Student: What is the target, and where does the binder sit?

Tutor: It is a DNA-binding XRE family transcriptional regulator from Bacillales, possibly just one domain of it. The binder, a nanobody, sits against helices and adjoining loops that mix hydrophobic and charged side chains.

Student: Here is the target sequence: MGLTLKQARQLAGLTQKEVAEVLGVHTHTYMKWERNPEEMSVGTAKQFSRIVKVEVNEIFFEDQSNLIRQNGGEQYVG

And here is the starting nanobody: QVKLEESGGGLVQAGGSLRLSCAASGSISRIFLMGWFRQAPGKEREFVADILLIRDRTYYADSVKGRFTIYRDNYKNTVYLQMNSLKPEDTAVYYCNALVAGSVEDYWGQGTQVTVSS

Computed backbone of the complex, before any changes:
């Protein structure tokens, strides 16, 4: 159970540019975080969680290059 | 920077309705999310509803879905929470909340009491 940053953003219907604008960073910085989510600060992760409506503990913040996580196709109860 | 002022709380019988208002002032152009949380005595503060201003997307806690409606008035920088079919378990202090682009801190109102009697 867990969503990547990209999955959570796409489910919320937001572009990378929109998320970057909301988080106060350049688009390329946010794009880098989608590949290396562990580089995202705790404060930024909390704001991201609020934007996409997925609890911080349900977002996968580890390097995605070596892992595949099943998407949580069911609604999570908060 | 941003100031949030809630209003509209009060005492109402079960099955009744209230409308809460939250007026934002100050440096409001960078607000991207506004919403409501509530806290009952002895419980943790919990999410109620919010609206993502980029897309006017609304989200609701399951416990209020179908009964509460959040909407905004762009001309007054005000967000409203229409609360219908109120239940005693909706009794809480309701807090307005706003997120500002580039800030890691939330902004909070001082809260408005909603009491639902059976």
């Amino acid at each position: 159970m867990g969503l990547t940053l990209k999955q959570a953003r796409q489910l919320a219907g937001l572009t990378q540019k929109e998320v970057a604008e909301v988080l106060g960073v350049h688009t390329h910085t946010y794009m880098k975080w989608e590949r290396n989510p562990e580089e995202m600060s705790v404060g930024t992760a909390k704001q991201f969680s609020r934007i996409v409506k997925v609890e911080v503990n349900e977002i996968f913040f580890e390097d995605q290059s070596n892992l595949i996580r099943q998407n949580g196709g069911e609604q999570y109860v908060g | 920077q941003v100031k949030l002022e809630e209003s509209g709380g009060g005492l109402v019988q079960a099955g009744g309705s209230l409308r809460l208002s939250c007026a934002a002032s100050g440096s409001i152009s960078r607000i991207f999310l506004m919403g409501w949380f509530r806290q009952a005595p002895g419980k943790e503060r919990e999410f109620v509803a919010d609206i993502l201003l980029i897309r006017d997307r609304t989200y609701y806690a399951d416990s209020v879905k179908g009964r509460f409606t959040i909407y905004r008035d762009n001309y007054k920088n005000t967000v409203y929470l229409q609360m219908n079919s109120l239940k005693p378990e909706d009794t809480a202090v309701y807090y307005c909340n706003a997120l500002v682009a580039g800030s890691v801190e939330d902004y909070w109102g001082q809260g408005t009491q909603v009491t639902v009697s059976s």

Tutor: Numbering runs sequentially along each chain, without an antibody scheme. All the structures and outcomes we discuss are computed predictions, not measurements. Each round alters the parent, the best nanobody so far.

Student: The first round is E105A, at a CDR3 glutamate with no steady target contact. Does it favour or disfavour binding?

Tutor: Neither, in the prediction, so the parent stays. Alanine makes no steady contact either, suggesting this side chain contributes little.

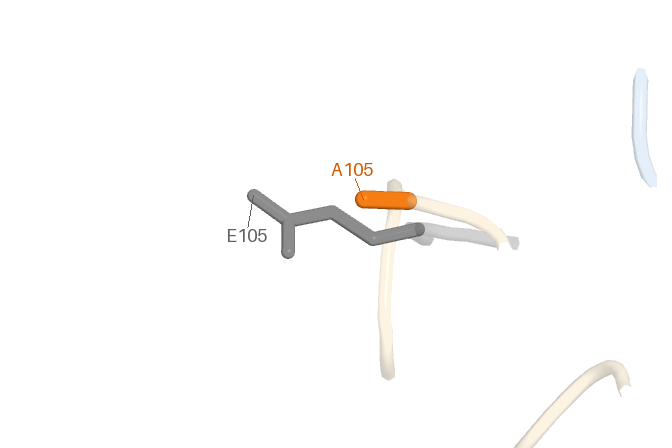
E105A, with no target residue near enough to draw; close-ups show old side chains in gray, new ones in orange and target residues in blue. These views use one predicted model apiece and draw its polar contacts as dashes; the description keeps to bonds found in a majority of the models.

Student: In F32L/L99F, CDR1's F32 rests against target V22 and I51, and CDR3's L99 against target R50. True or false: the variant binds less tightly than the parent.

Tutor: True, it is predicted to bind less tightly and is dropped. No reliable pose emerges, and neither substitution can be singled out.

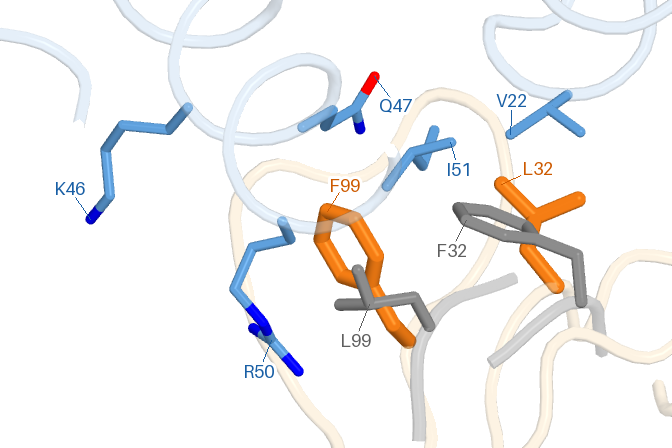
F32L/L99F with target V22, K46, Q47, R50 and I51.

Student: What does I28V/L99I do to the interaction? CDR1's I28 has no steady contact, and L99 lies against target R50.

Tutor: It tightens the predicted interaction, and both substitutions carry forward. V28 stays out of contact, while I99 meets target Q47 as well as R50. Nanobody D50 gains a salt bridge to target R50, nanobody G102 a backbone hydrogen bond to target L23, and nanobody F32 trades target I51 for E21. Isoleucine's branching may seat CDR3 better, though its effect is not isolated.

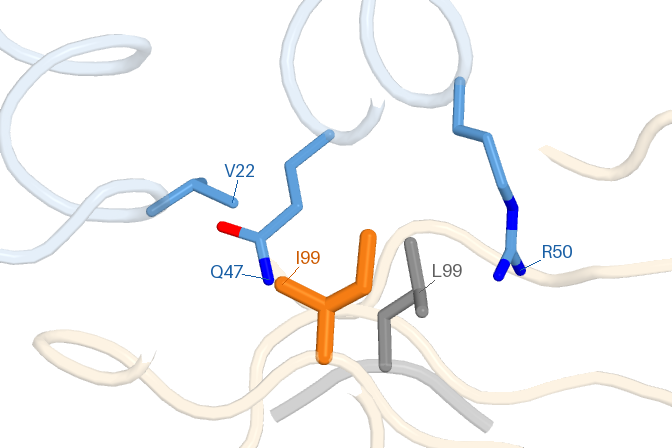
L99I with target V22, Q47 and R50.

Student: CDR2's R57 hydrogen-bonds to the backbone of target A12. How does R57D affect binding?

Tutor: It disfavours predicted binding and is set aside. The pose is uncertain, but short, acidic aspartate probably cannot replace arginine as a donor to the backbone.

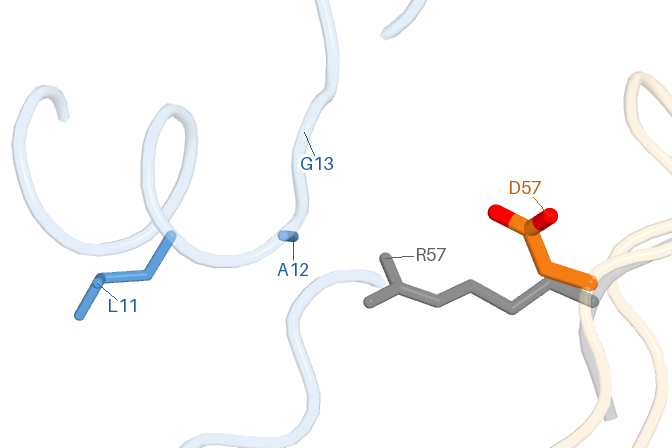
R57D with target L11, A12 and G13.

Student: CDR3's A101 only grazes target E21, V22, L23 and G24. True or false: A101V binds less tightly than the parent.

Tutor: True, and the predicted loss is large, so alanine stays. There is no trustworthy pose; perhaps valine crowds a spot with room only for a small residue.

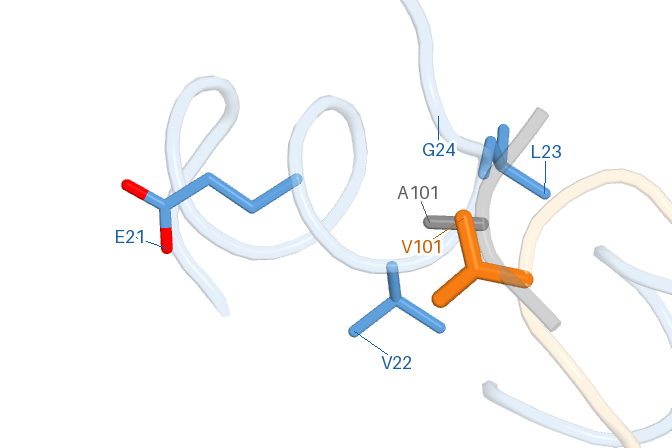
A101V with target E21, V22, L23 and G24.

Student: CDR3's V104 lightly brushes target S41, G43, T44 and Q47. What does V104E do?

Tutor: It tightens the modelled interaction and joins the parent. Glutamate hydrogen-bonds to target S41 and lies against G43, while nanobody R57 gains a hydrogen bond to the backbone of target I51. A longer, polar side chain seems to suit this polar patch.

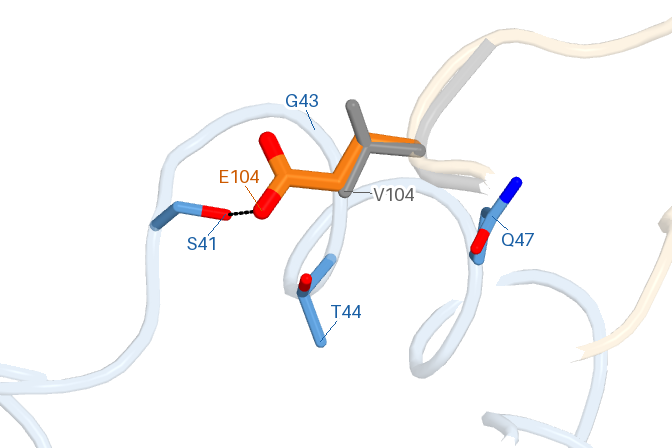
V104E with target S41, G43, T44 and Q47.

Student: CDR2's Y59 leans on target K53. Does Y59F favour or disfavour binding?

Tutor: It strongly disfavours predicted binding, so tyrosine stays. Phenylalanine still leans on that lysine. The missing hydroxyl seems to matter, but the contacts do not show why.

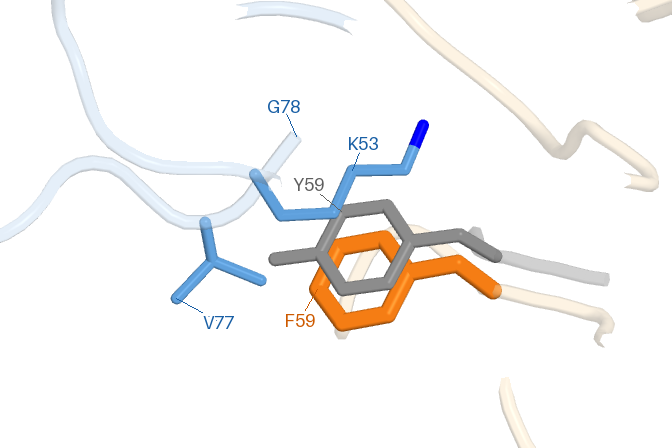
Y59F with target K53, V77 and G78.

Student: For I54H/E105Y, CDR2's I54 contacts target E18 and V22, while E105 now skims target Q47. True or false: binding is weaker than the parent's.

Tutor: True, far weaker in the prediction, and the pair is discarded. No dependable pose appears. Histidine may fit poorly against the target valine, but the bulky tyrosine could also be responsible.

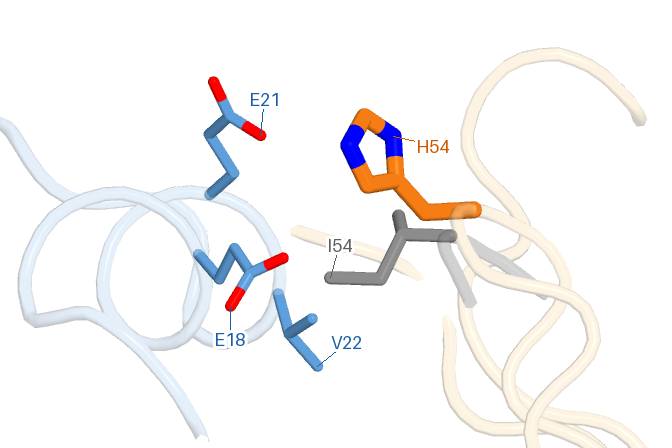
I54H with target E18, E21 and V22.

Student: CDR2's L52 nestles against target L14 and V22. What does L52I do?

Tutor: It greatly loosens the predicted interaction, leaving no convincing pose, so leucine remains. The two residues are isomers, which suggests that this hydrophobic patch demands a particular shape.

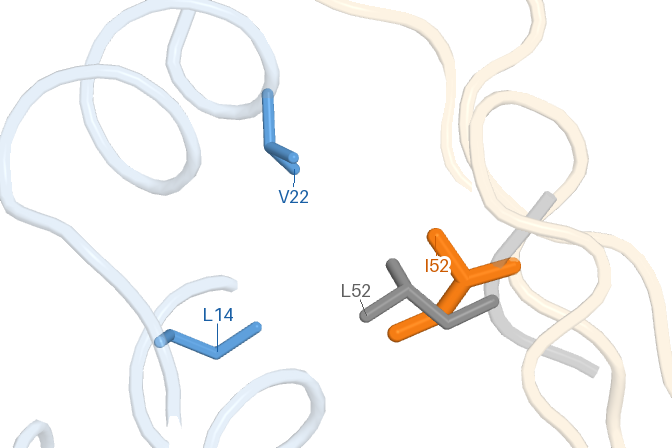
L52I with target L14 and V22.

Student: CDR2's D50 forms salt bridges with target R50 and K53. Comment on how D50L affects binding.

Tutor: It heavily disfavours predicted binding and is dropped. The pose is unresolved, but leucine would presumably leave those positive charges without their acidic partner.

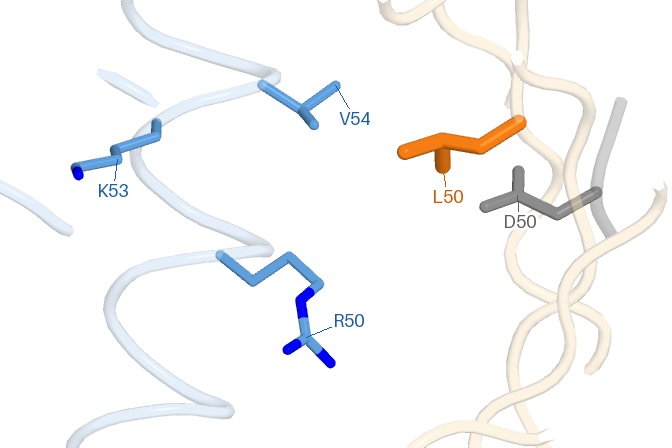
D50L with target R50, K53 and V54.

Student: Nanobody F32 now touches target E21 and V22. True or false: F32P binds less tightly than the parent.

Tutor: False; predicted binding is roughly equal, and the parent stands. Proline keeps only the V22 contact, so the aromatic ring appears dispensable.

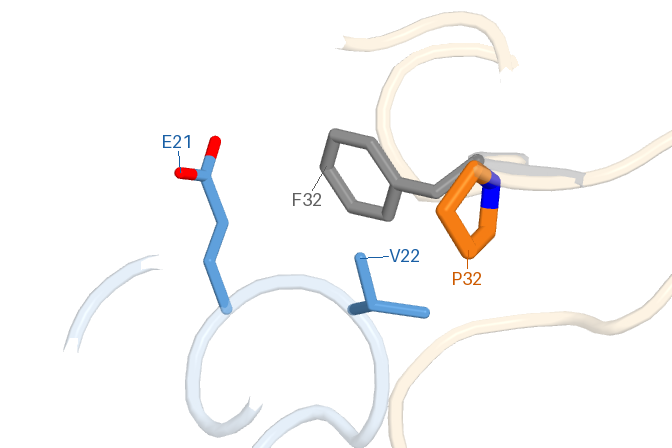
F32P with target E21 and V22.

Student: CDR2's R55 hydrogen-bonds to the target's G13 backbone, lies along L14 and forms a salt bridge with E18. Nanobody E104 engages target S41 and G43. What does R55P/E104P do?

Tutor: It sharply loosens the predicted interaction and is abandoned. No pose is credible. Prolines remove polar groups and constrain both loops, so either could be responsible.

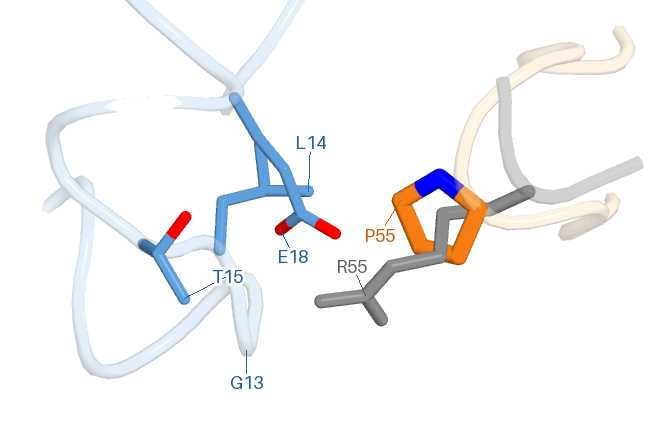
R55P with target G13, L14, T15 and E18.

Student: And R55H alone, replacing that same arginine at target G13, L14 and E18?

Tutor: It strongly disfavours predicted binding, so arginine stays. Histidine touches and hydrogen-bonds to target E18, but the salt bridge and the G13 and L14 contacts vanish, as does nanobody R57's bond to target I51. Arginine's reach and charge both seem important.

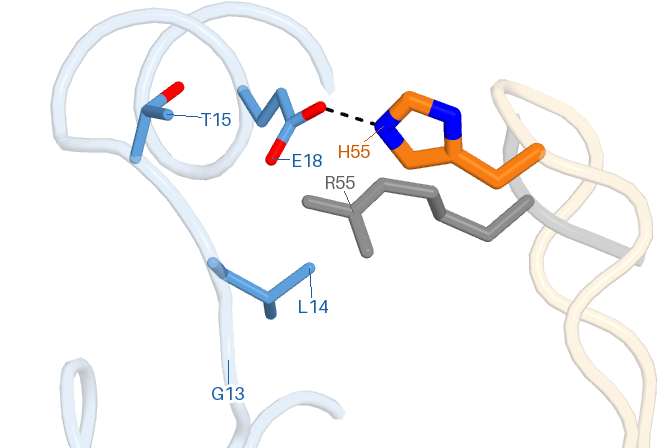
R55H with target G13, L14, T15 and E18.

Student: CDR1's L33 sits against target R50. True or false: L33I binds less tightly than the parent.

Tutor: True, much less tightly in the model, so leucine is kept. Isoleucine touches target R50 and also I51, so the contacts do not explain the loss.

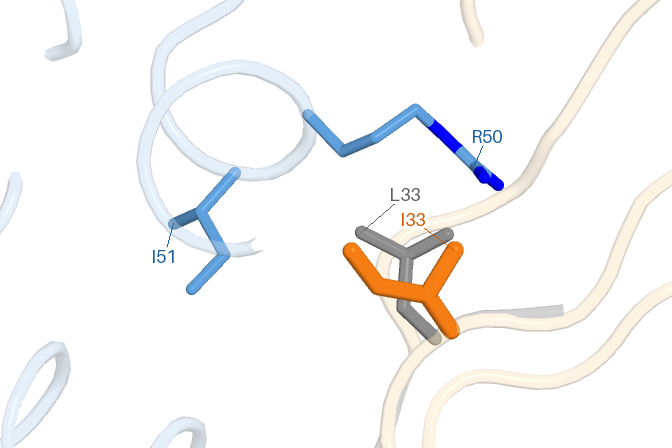
L33I with target R50 and I51.

Student: What does F32Y/I54N do? F32 meets target E21 and V22, and I54 meets target E18 and V22.

Tutor: It loosens the predicted interaction and is not kept. Tyrosine preserves phenylalanine's contacts, whereas asparagine only brushes target E18, E21 and V22. Lost hydrophobic packing at nanobody position 54 is a plausible cause, though unproven in a pair.

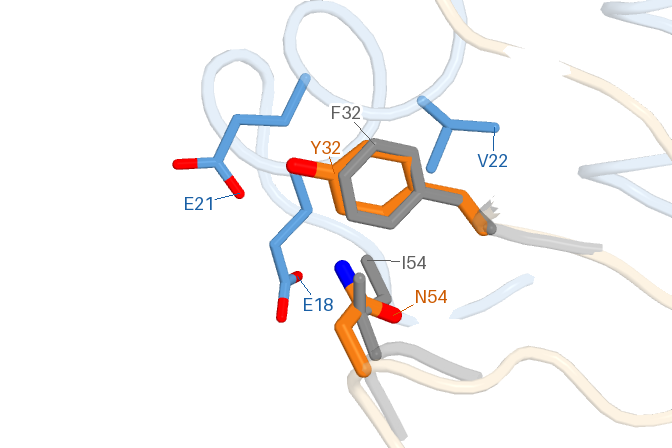
F32Y/I54N with target E18, E21 and V22.

Student: Does F32K, replacing the ring beside target E21 and V22, favour or disfavour binding?

Tutor: It strongly favours predicted binding and enters the parent. Lysine forms a salt bridge with target E21 while still touching V22, although nanobody R57 loses its bond to target I51. The likely gain is charge pairing, which none of the neutral residues here could offer.

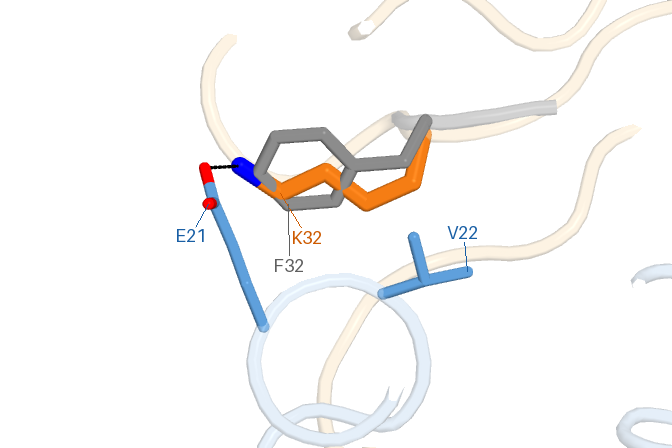
F32K with target E21 and V22.

Student: CDR3's G102 shares a backbone hydrogen bond with target L23. True or false: G102V binds less tightly than the parent.

Tutor: True, by prediction, so glycine remains. Valine keeps the bond and adds contact with target G24. However, nanobody R57 leaves target A12 for the I51 backbone and presses against the like-charged K53. That repulsion, or lost glycine flexibility, may explain it.

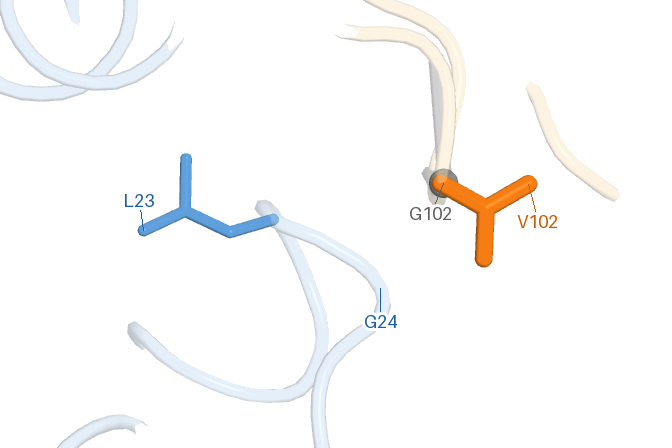
G102V with target L23 and G24.

Student: Nanobody E105 just skims target Q47. What does E105D do?

Tutor: Nothing notable; the predicted interaction holds and the parent is unchanged. Aspartate skims the same glutamine, consistent with a peripheral position.

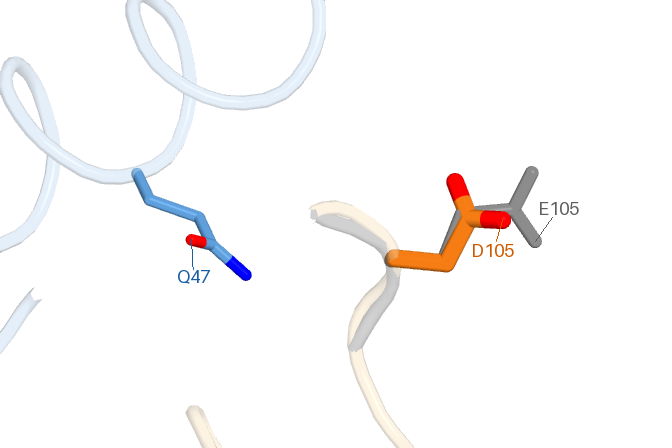
E105D with target Q47.

Student: In L52Q/Y59M, L52 contacts target L14 and V22, and Y59 contacts target K53. How does binding respond?

Tutor: The pair strongly disfavours predicted binding and is dropped. Glutamine makes only glancing contact with target L14, V22 and I51, while methionine still meets K53. A polar residue probably suits the hydrophobic patch poorly, but losing tyrosine was also costly earlier, so both may contribute.

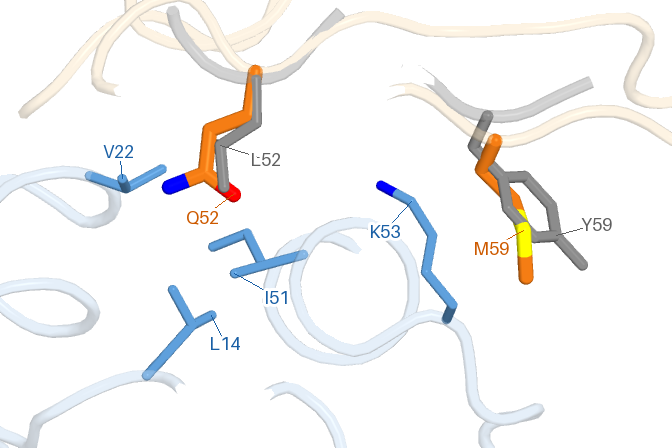
L52Q/Y59M with target L14, V22, I51 and K53.

Student: Which design is best overall?

Tutor: The one carrying I28V/F32K/L99I/V104E, which has a confidently modelled interface and is predicted to bind far better than the start: QVKLEESGGGLVQAGGSLRLSCAASGSVSRIKLMGWFRQAPGKEREFVADILLIRDRTYYADSVKGRFTIYRDNYKNTVYLQMNSLKPEDTAVYYCNAIVAGSEEDYWGQGTQVTVSS

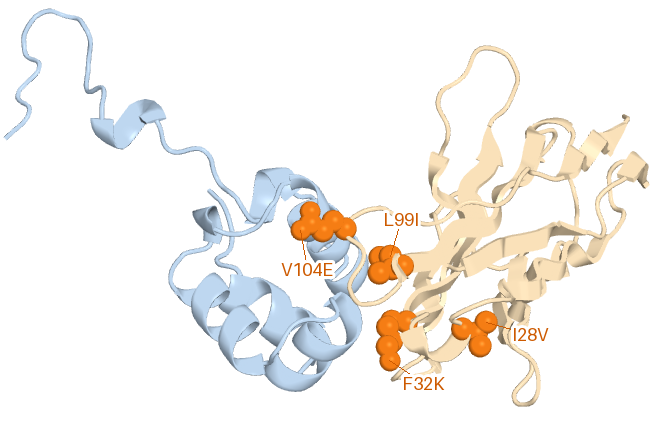
The whole final complex, with the target pale blue, the nanobody pale orange and side chains differing from the start as orange spheres.

Student: So what does this target want from a binder?

Tutor: The predictions favour matched charges around closely fitted hydrophobic residues. The nanobody's K32 and R55 supply positive charge for target E21 and E18, and its D50 and D106 supply negative charge for target R50, with D50 also reaching K53. Nanobody R57 and E104 hydrogen-bond to the target's A12 backbone and S41.

For packing, they favour nanobody L52 against target L14 and V22, L33 and I99 around target R50, Y59 against target K53, and probably I54 beside target V22. Nanobody positions 101 and 102 do best small, while 105 tolerates alanine or aspartate.

They argue against removing the charges at nanobody positions 50 and 55, reversing the charge at 57, or enlarging 101 and 102 to valine. Even conservative substitutions deserve caution, since L33I, L52I and Y59F each bring a large predicted loss.